The target is the regulator of nucleoside diphosphate kinase from Sunxiuqinia elliptica.

Target sequence: MLISTIDFDKITQQLRTIEQTYYTKFEFINMLREKLGKAQKVPPQEIPSDVVTMNSVVQLKQVNTTTVLNMKLVYPEWENIREHKLSIFSALGIAVFLSRIGDEVTYSTWKKDNQIKILDIPFQPEANGHFTVKTA

Starting nanobody sequence: EVQLVESGGGVVQPGGSLRLSCAASGSVDIILMMAWYRQAPGKQRELVALIVDESSTYSADSVKGRFTISRVNAKDTVYLQMNSLRPEDTALYYCYMYAADRGDYLEYWGQGTLVTVSS

Structure prediction before any mutation:
Amino acid sequence: MLISTIDFDKITQQLRTIEQTYYTKFEFINMLREKLGKAQKVPPQEIPSDVVTMNSVVQLKQVNTTTVLNMKLVYPEWENIREHKLSIFSALGIAVFLSRIGDEVTYSTWKKDNQIKILDIPFQPEANGHFTVKTA
Amino acid sequence: EVQLVESGGGVVQPGGSLRLSCAASGSVDIILMMAWYRQAPGKQRELVALIVDESSTYSADSVKGRFTISRVNAKDTVYLQMNSLRPEDTALYYCYMYAADRGDYLEYWGQGTLVTVSS
């Protein structure tokens, strides 16, 4: 599992801010910490084009349905669900982060477990030469 | 099809509290978020609070610190706890769900519950 140094540094910085502001434990945040701890850090130029990175647009399918959704994985200040911009600090956001095209991931919200397949990454910043933090 | 049913509205004095409930019946493939909106007479409908999951919530600046959106685990029910109510909070409060179902993005609205804050 590979993470760009840019994404690692910014997510780590924002986690410190969340922990200082909200001292209650968030169970899904532990899942993000596990991903960050296990992922190999590489320069953004070395991220494979089939990895979900920050500011990627991803196409997702709920398994066993015809439902497909497109979302952009963003930092919290850019979250807008009706514009399909989903924060990294959400159950779905964490589940798809660093996953690859073809992966199936599970996340639980509301009263059911959801199984989601990564169908495609129509836009990945790194694949398009965007190696900086400022995109939303 | 999903139906959203609000309850808990009523008449309350300034400084009082109310708790609104919204129960969802039916099912969709993916619930993306639920929210409370409000509309005062002659005004545009405005977002009050939204919830994506238990730890991902937002409240409008006009109600921040006074209103809290929440849900109970394993339920399709959201709550709006409204404290320190002011006359300007008087409005029809709507439950809202944004979802993905059967290949479409769908919006669902409740019929609304009236909150009146008056001395």

All structures and binding outcomes here are computed predictions, and none comes from an experiment.

The first mutant combines L32F, I51T and A100M. In the starting binder, our baseline, Ile51 in CDR2 rests against target Trp110. Leu32 in CDR1 only grazes target Leu69 and Ile81, and Ala100 in CDR3 grazes target Thr67 and Leu69. Bottom line on this trio: much poorer predicted binding. No reliable bound arrangement emerges. Threonine may weaken the hydrophobic contact, or the two larger residues may crowd the interface, but their effects cannot be separated.

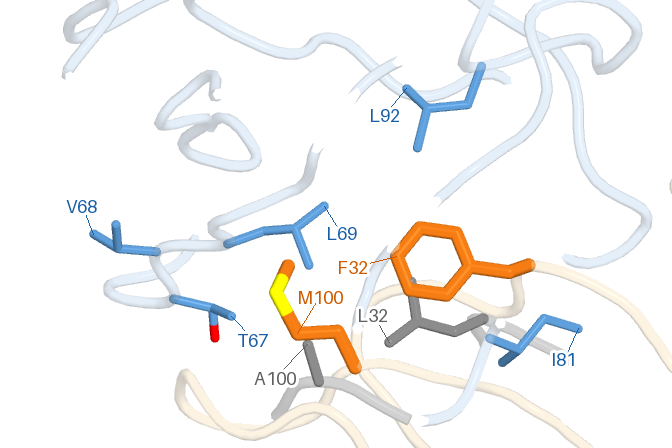
A100M and L32F near target Thr67, Val68, Leu69, Ile81 and Leu92, with old side chains gray, new ones orange and target residues blue. Here and below, any dashes link polar atoms that lie close in one sampled model; only those that persist from model to model count as bonds in the text.

Next come M33W, V52I and A100H. Binder Met33 in CDR1 lies against target Ile81 and Arg82, binder Val52 in CDR2 shares that isoleucine, and binder Ala100 makes little contact. For the binder carrying these mutations, predicted association is strongly disfavored relative to the baseline. Its placement is uncertain. All three add bulk, so crowding is plausible.

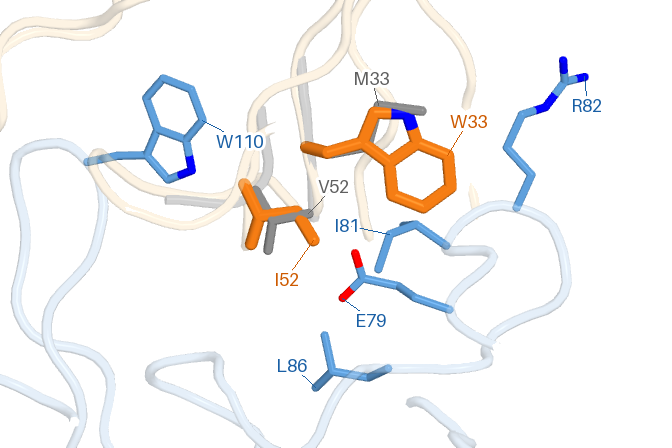
V52I and M33W, overlaid on the baseline pose, near target Glu79, Ile81, Arg82 and Trp110.

S56N changes a CDR2 serine that just brushes target Glu79 and Phe89. Honestly, this mutant looks like a big step backward in the prediction. It finds no convincing position on the target, which the serine's faint contacts do not explain.

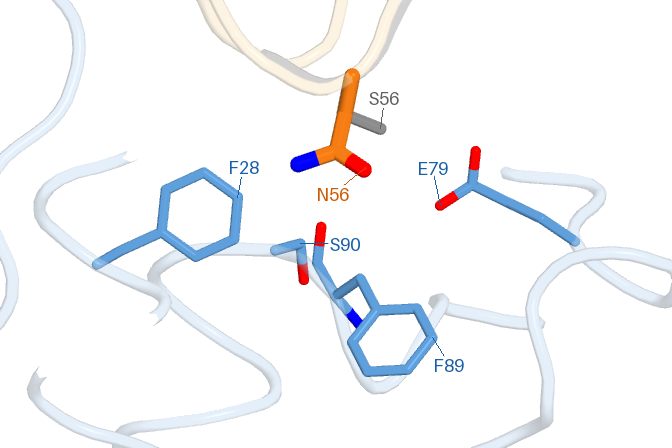
S56N, overlaid on the baseline pose, near target Phe28, Glu79, Phe89 and Ser90.

S55M replaces the neighboring serine, which touches target Phe26 and Phe28. In this mutant, predicted recognition of the target is far better, and it becomes the baseline. Methionine keeps both rings and also reaches target Ile29, Phe89 and Ile94. A long, flexible, nonpolar side chain probably covers this hydrophobic patch as a small polar one cannot.

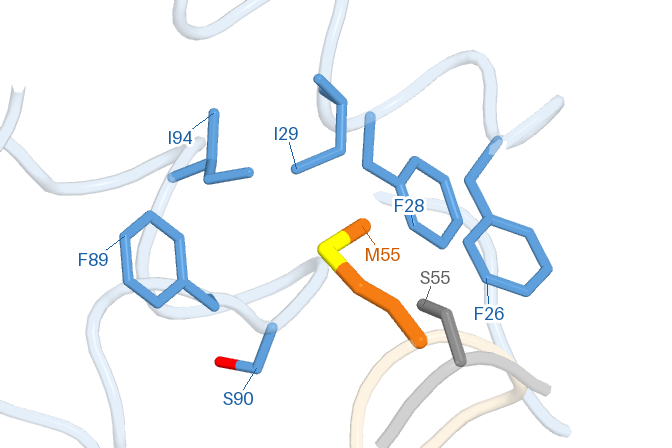
S55M among target Phe26, Phe28, Ile29, Phe89 and Ile94.

D29N alters a CDR1 aspartate that sits against target Thr65 and Thr67 and hydrogen-bonds to the latter. Should D29N be adopted, the target is expected to be held much more weakly. Asparagine retains the Thr67 interactions but loses Thr65, and the backbone of binder Val52 loses a hydrogen bond to target Trp110. Because the two side chains are similar in size, aspartate's charge or its pair of acceptor oxygens may be what matters.

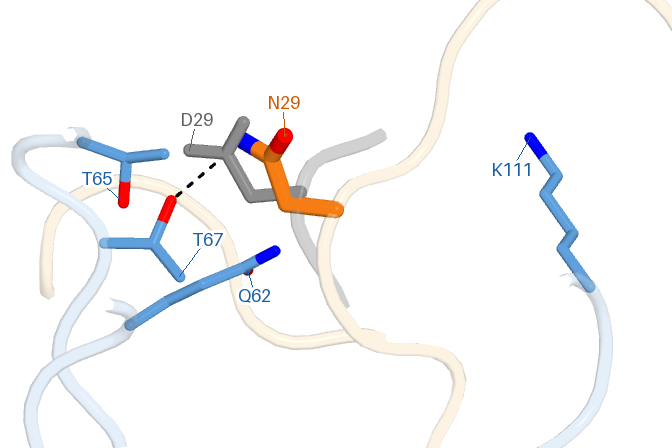
D29N beside target Gln62, Thr65, Thr67 and Lys111.

S56N is now tried on the Met55 baseline, where binder Ser56 hydrogen-bonds to target Glu79. If S56N is made here, binding is predicted to be comparable, and the baseline stays. Asparagine bonds to the backbone of target Phe89 instead, plausibly an even trade. Notice how differently this mutation fared earlier: Met55 may now anchor the loop well enough to tolerate it.

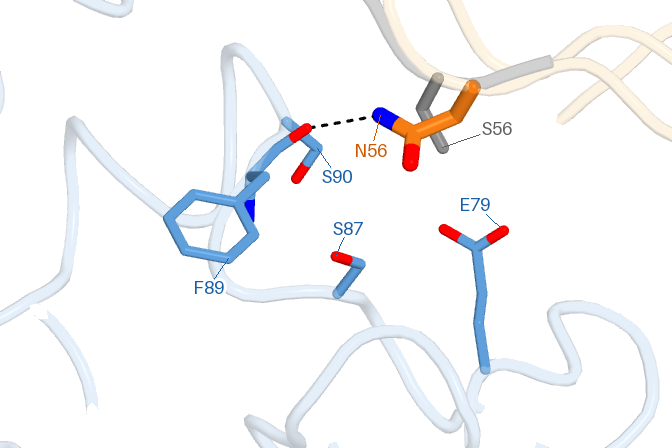
S56N beside target Glu79, Ser87, Phe89 and Ser90.

Another mutant joins S56N with I30F and Y98F. Binder Ser56 bonds to target Glu79, and Ile30 in CDR1 touches target Gln62 and Leu69. Tyr98 in CDR3 lies against target Ile81, Arg82 and His84, hydrogen-bonding to the histidine. Bottom line on this combination: improved predicted binding, so all three carry forward.

Both phenylalanines keep their predecessors' packing partners, though Phe98 has no hydroxyl for the hydrogen bond. Binder Asn56 bonds to target Glu79 and touches Ser90. Elsewhere, binder Tyr37 gains a hydrogen bond to target Arg82, and binder Glu54 meets target Thr109 and bonds to the Trp110 backbone. That tryptophan loses its packing with binder Ile31 and Met34 and its bond to binder Val52. The benefit may lie in this broader resettling, and no single mutation can be credited.

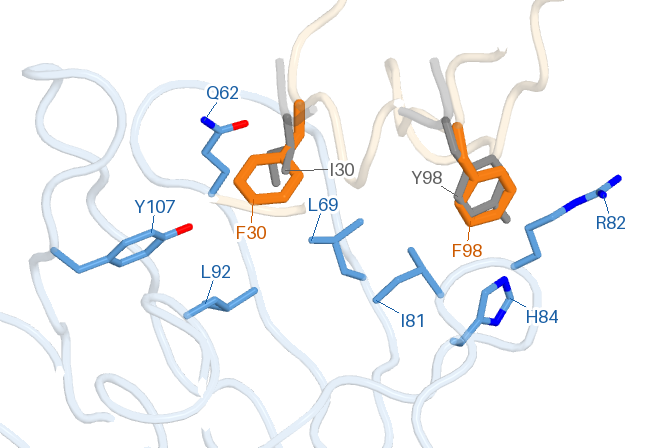
I30F and Y98F near target Gln62, Leu69, Ile81, Arg82 and His84.

R102G removes the side chain of a CDR3 arginine whose backbone hydrogen-bonds to target Thr67. For the binder carrying R102G, predicted association is favored over the baseline, which it replaces. Glycine keeps that bond and adds one between its backbone and that of target Val68. Shedding a bulky, charged side chain may let the loop settle closer.

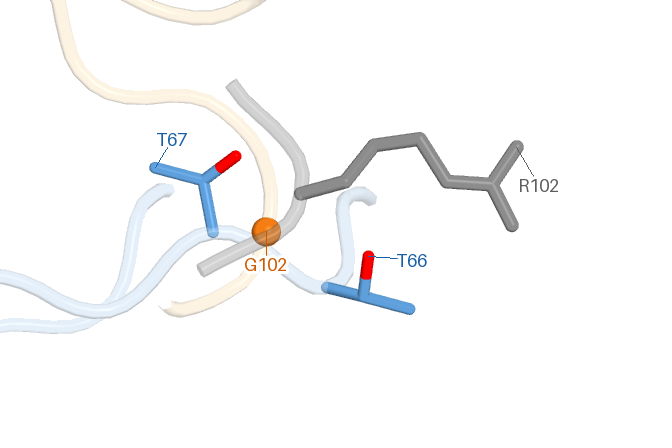
R102G beside target Thr66 and Thr67.

D53H changes a CDR2 aspartate that nestles against target Ser90 and Ala91 and hydrogen-bonds to the Ala91 backbone. Honestly, the modelled mutant looks like a major setback. No trustworthy complex is obtained. Aspartate is well suited to accepting a bond from a backbone NH, and the larger histidine ring probably cannot copy that geometry.

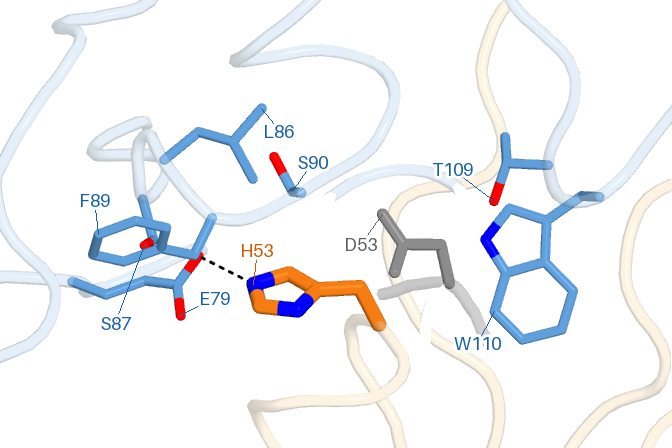
D53H near target Phe89, Ser90, Thr109 and Trp110.

D53V puts valine in place of the same aspartate, the partner of target Ser90 and Ala91. In this mutant, computed recognition is far poorer, again without a dependable placement. Valine is compact but its side chain cannot hydrogen-bond, suggesting that small size alone is insufficient here.

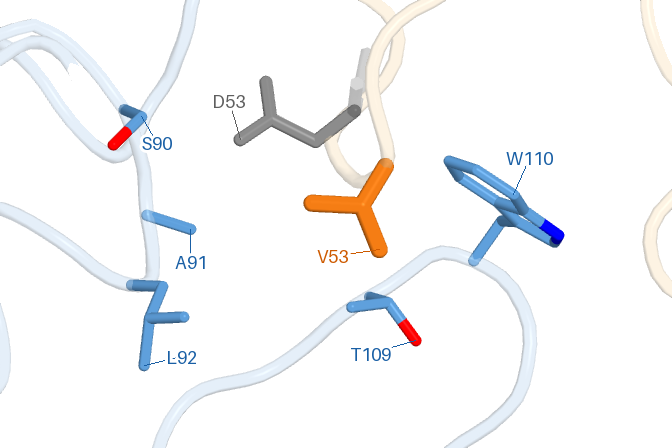
D53V near target Ser90, Ala91, Leu92 and Trp110.

Y105S shrinks a CDR3 tyrosine that lies against target Leu69 and His84 and hydrogen-bonds to the backbone of target Asn70. Should Y105S be adopted, the predicted grip on the target is far weaker. Serine bonds to His84, and the binder shifts. Binder Phe30 picks up target Leu60 and Lys61, and binder Asp29 trades its bond to target Gln62 for one to Thr65. Binder Met33 and Glu54 lose target Arg82 and Thr109, respectively. The ring probably both supplies packing and holds the hydroxyl far enough out to reach the backbone.

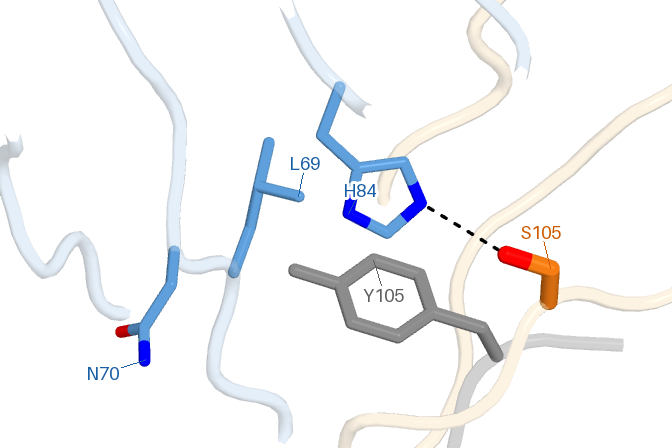
Y105S beside target Leu69, Asn70 and His84.

F30Q, M33W and E54Q arrive together. Binder Phe30 touches target Gln62 and Leu69, and binder Met33 touches target Ile81 and Arg82. Glu54 in CDR2 meets target Phe28, Thr109 and Trp110, bonding to the tryptophan's backbone. If these mutations are made, binding is expected to be much poorer. The new contacts cannot be assigned reliably. M33W has now appeared in two unfavorable mutants, but never alone, and losing the ring or the charge could matter as much.

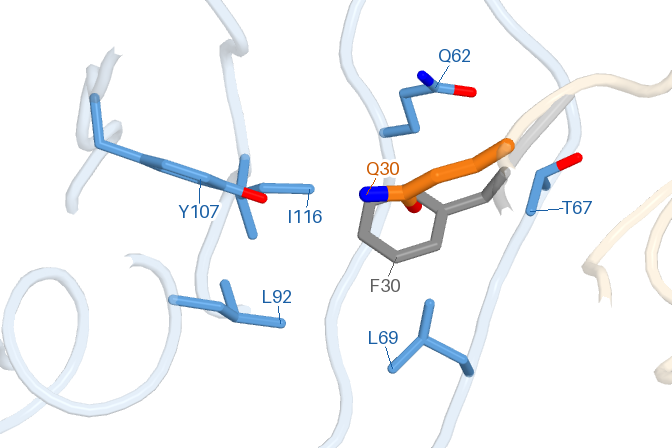
F30Q, overlaid on the baseline pose, near target Gln62, Thr67, Leu69 and Tyr107.

The next mutant carries D29S, I51Y and D53W. Binder Asp29 engages target Gln62, Thr65 and Thr67, binder Ile51 meets target Trp110, and binder Asp53 meets target Ser90 and Ala91. Bottom line on this set: far poorer predicted binding, with no clear docking position. Given the single mutants, losing Asp53 might suffice, though the other changes may contribute.

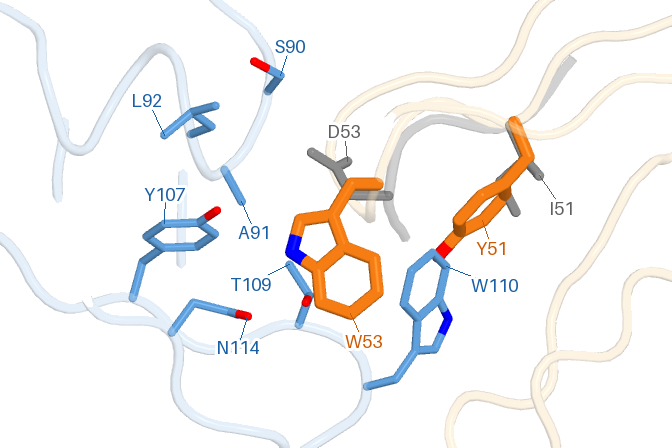
D53W and I51Y, overlaid on the baseline pose, near target Ser90, Ala91, Thr109 and Trp110.

D29T revisits the aspartate that contacts target Thr65 and Thr67 and, through its backbone, Gln62. For the binder carrying D29T, computed association is heavily disfavored relative to the baseline, and its position is unresolved. Like asparagine, threonine is polar but neutral, which again points to a need for the carboxylate, although no salt bridge is seen.

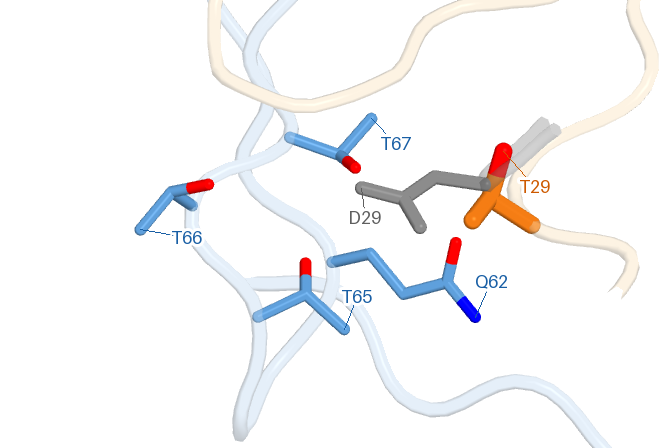
D29T beside target Gln62, Thr65, Thr66 and Thr67.

D101V replaces a CDR3 aspartate that only skims target Thr67. Honestly, the prediction makes this mutant look like a large step backward. It yields no credible complex, and direct contacts do not explain why. Branched, nonpolar valine might distort the loop.

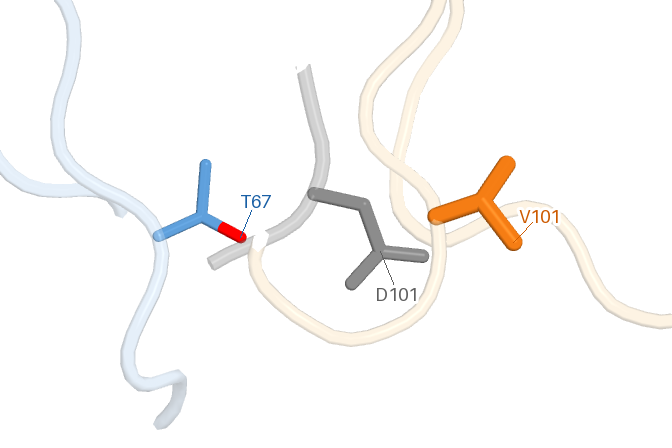
D101V, overlaid on the baseline pose, beside target Thr67.

G102P changes the glycine whose backbone bonds to target Thr67 and Val68. In this mutant, predicted recognition is about the same, and glycine stays in the baseline. Proline loses both bonds but rests against target Thr66, while binder Leu32 gains contact with target Leu69. New packing may offset the lost bonds, so the earlier gain from glycine could owe something to simply removing arginine.

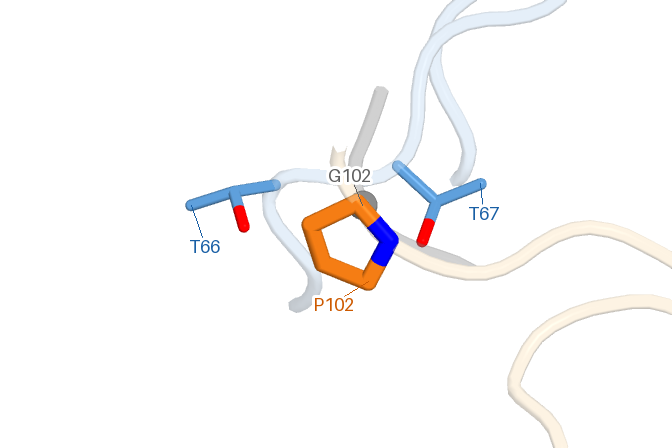
G102P beside target Thr66 and Thr67.

Y96W enlarges a CDR3 tyrosine that both leans on and hydrogen-bonds to target Arg82. Should Y96W be adopted, the target is predicted to be held far more weakly. No well-defined complex results. Tryptophan lacks the hydroxyl and may be too broad for a site where several binder residues surround one arginine.

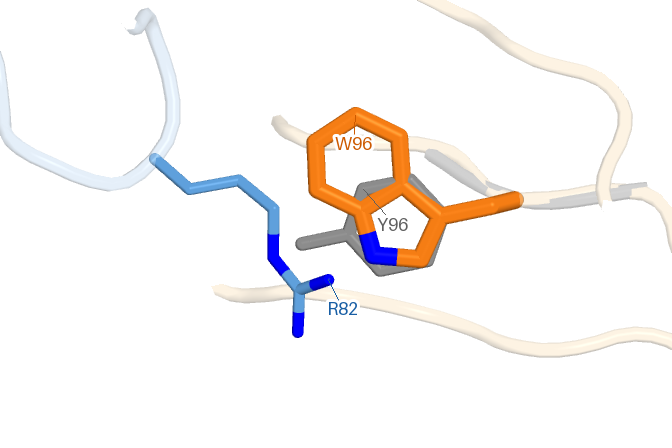
Y96W, overlaid on the baseline pose, beside target Arg82.

N56Q lengthens the CDR2 asparagine that bonds to target Glu79 and touches Ser90. If N56Q is made, binding is expected to be poorer. Glutamine still bonds to Glu79 and now lies against it, but leaves Ser90. The extra methylene probably spoils the closer fit.

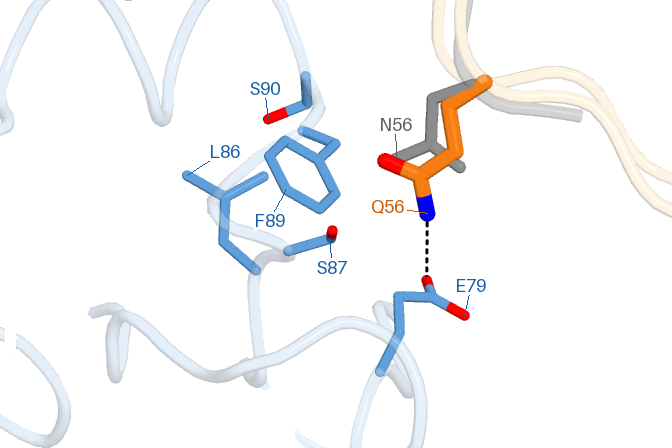
N56Q near target Glu79, Leu86, Phe89 and Ser90.

The best design overall carries I30F, S55M, S56N, Y98F and R102G. It is predicted to bind far better than the starting nanobody, and its interface is modelled with confidence.

Final sequence: EVQLVESGGGVVQPGGSLRLSCAASGSVDFILMMAWYRQAPGKQRELVALIVDEMNTYSADSVKGRFTISRVNAKDTVYLQMNSLRPEDTALYYCYMFAADGGDYLEYWGQGTLVTVSS

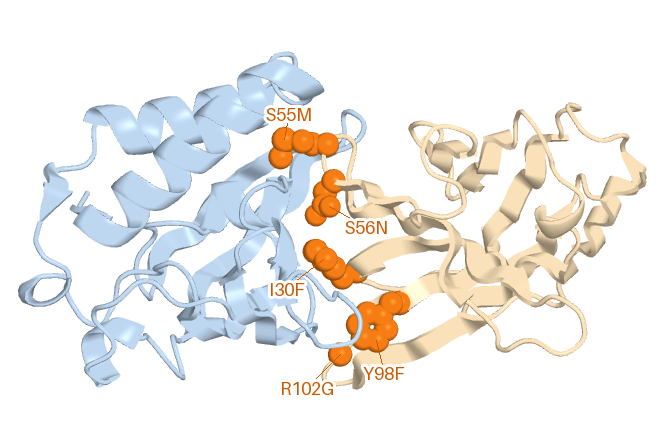
The whole final complex, with the target pale blue, the binder pale orange and side chains that differ from the start as orange spheres.

Against this target, the predictions favor a long hydrophobic side chain at binder position 55, where methionine ends up against target Tyr23, Phe26, Phe28, Ile29, Phe89 and Ser90. They favor keeping binder Asp29 beside target Thr65 and Thr67, binder Asp53 at the backbone of target Ala91, and binder Tyr105 across target Leu69 and His84. Target Arg82 is best served by binder Tyr96, accompanied by Met33, Tyr37, Phe98 and a salt bridge from Glu107. Binder Ile51, Glu54, Arg71 and Asn73 cover target Trp110, though none is tested alone.

Phenylalanines at binder positions 30 and 98 and asparagine at 56 are favored as a set, and position 102 accepts glycine or proline. The predictions argue against replacing the aspartates at 29 and 53, placing valine at 101, shrinking Tyr105, enlarging Tyr96 or lengthening Asn56.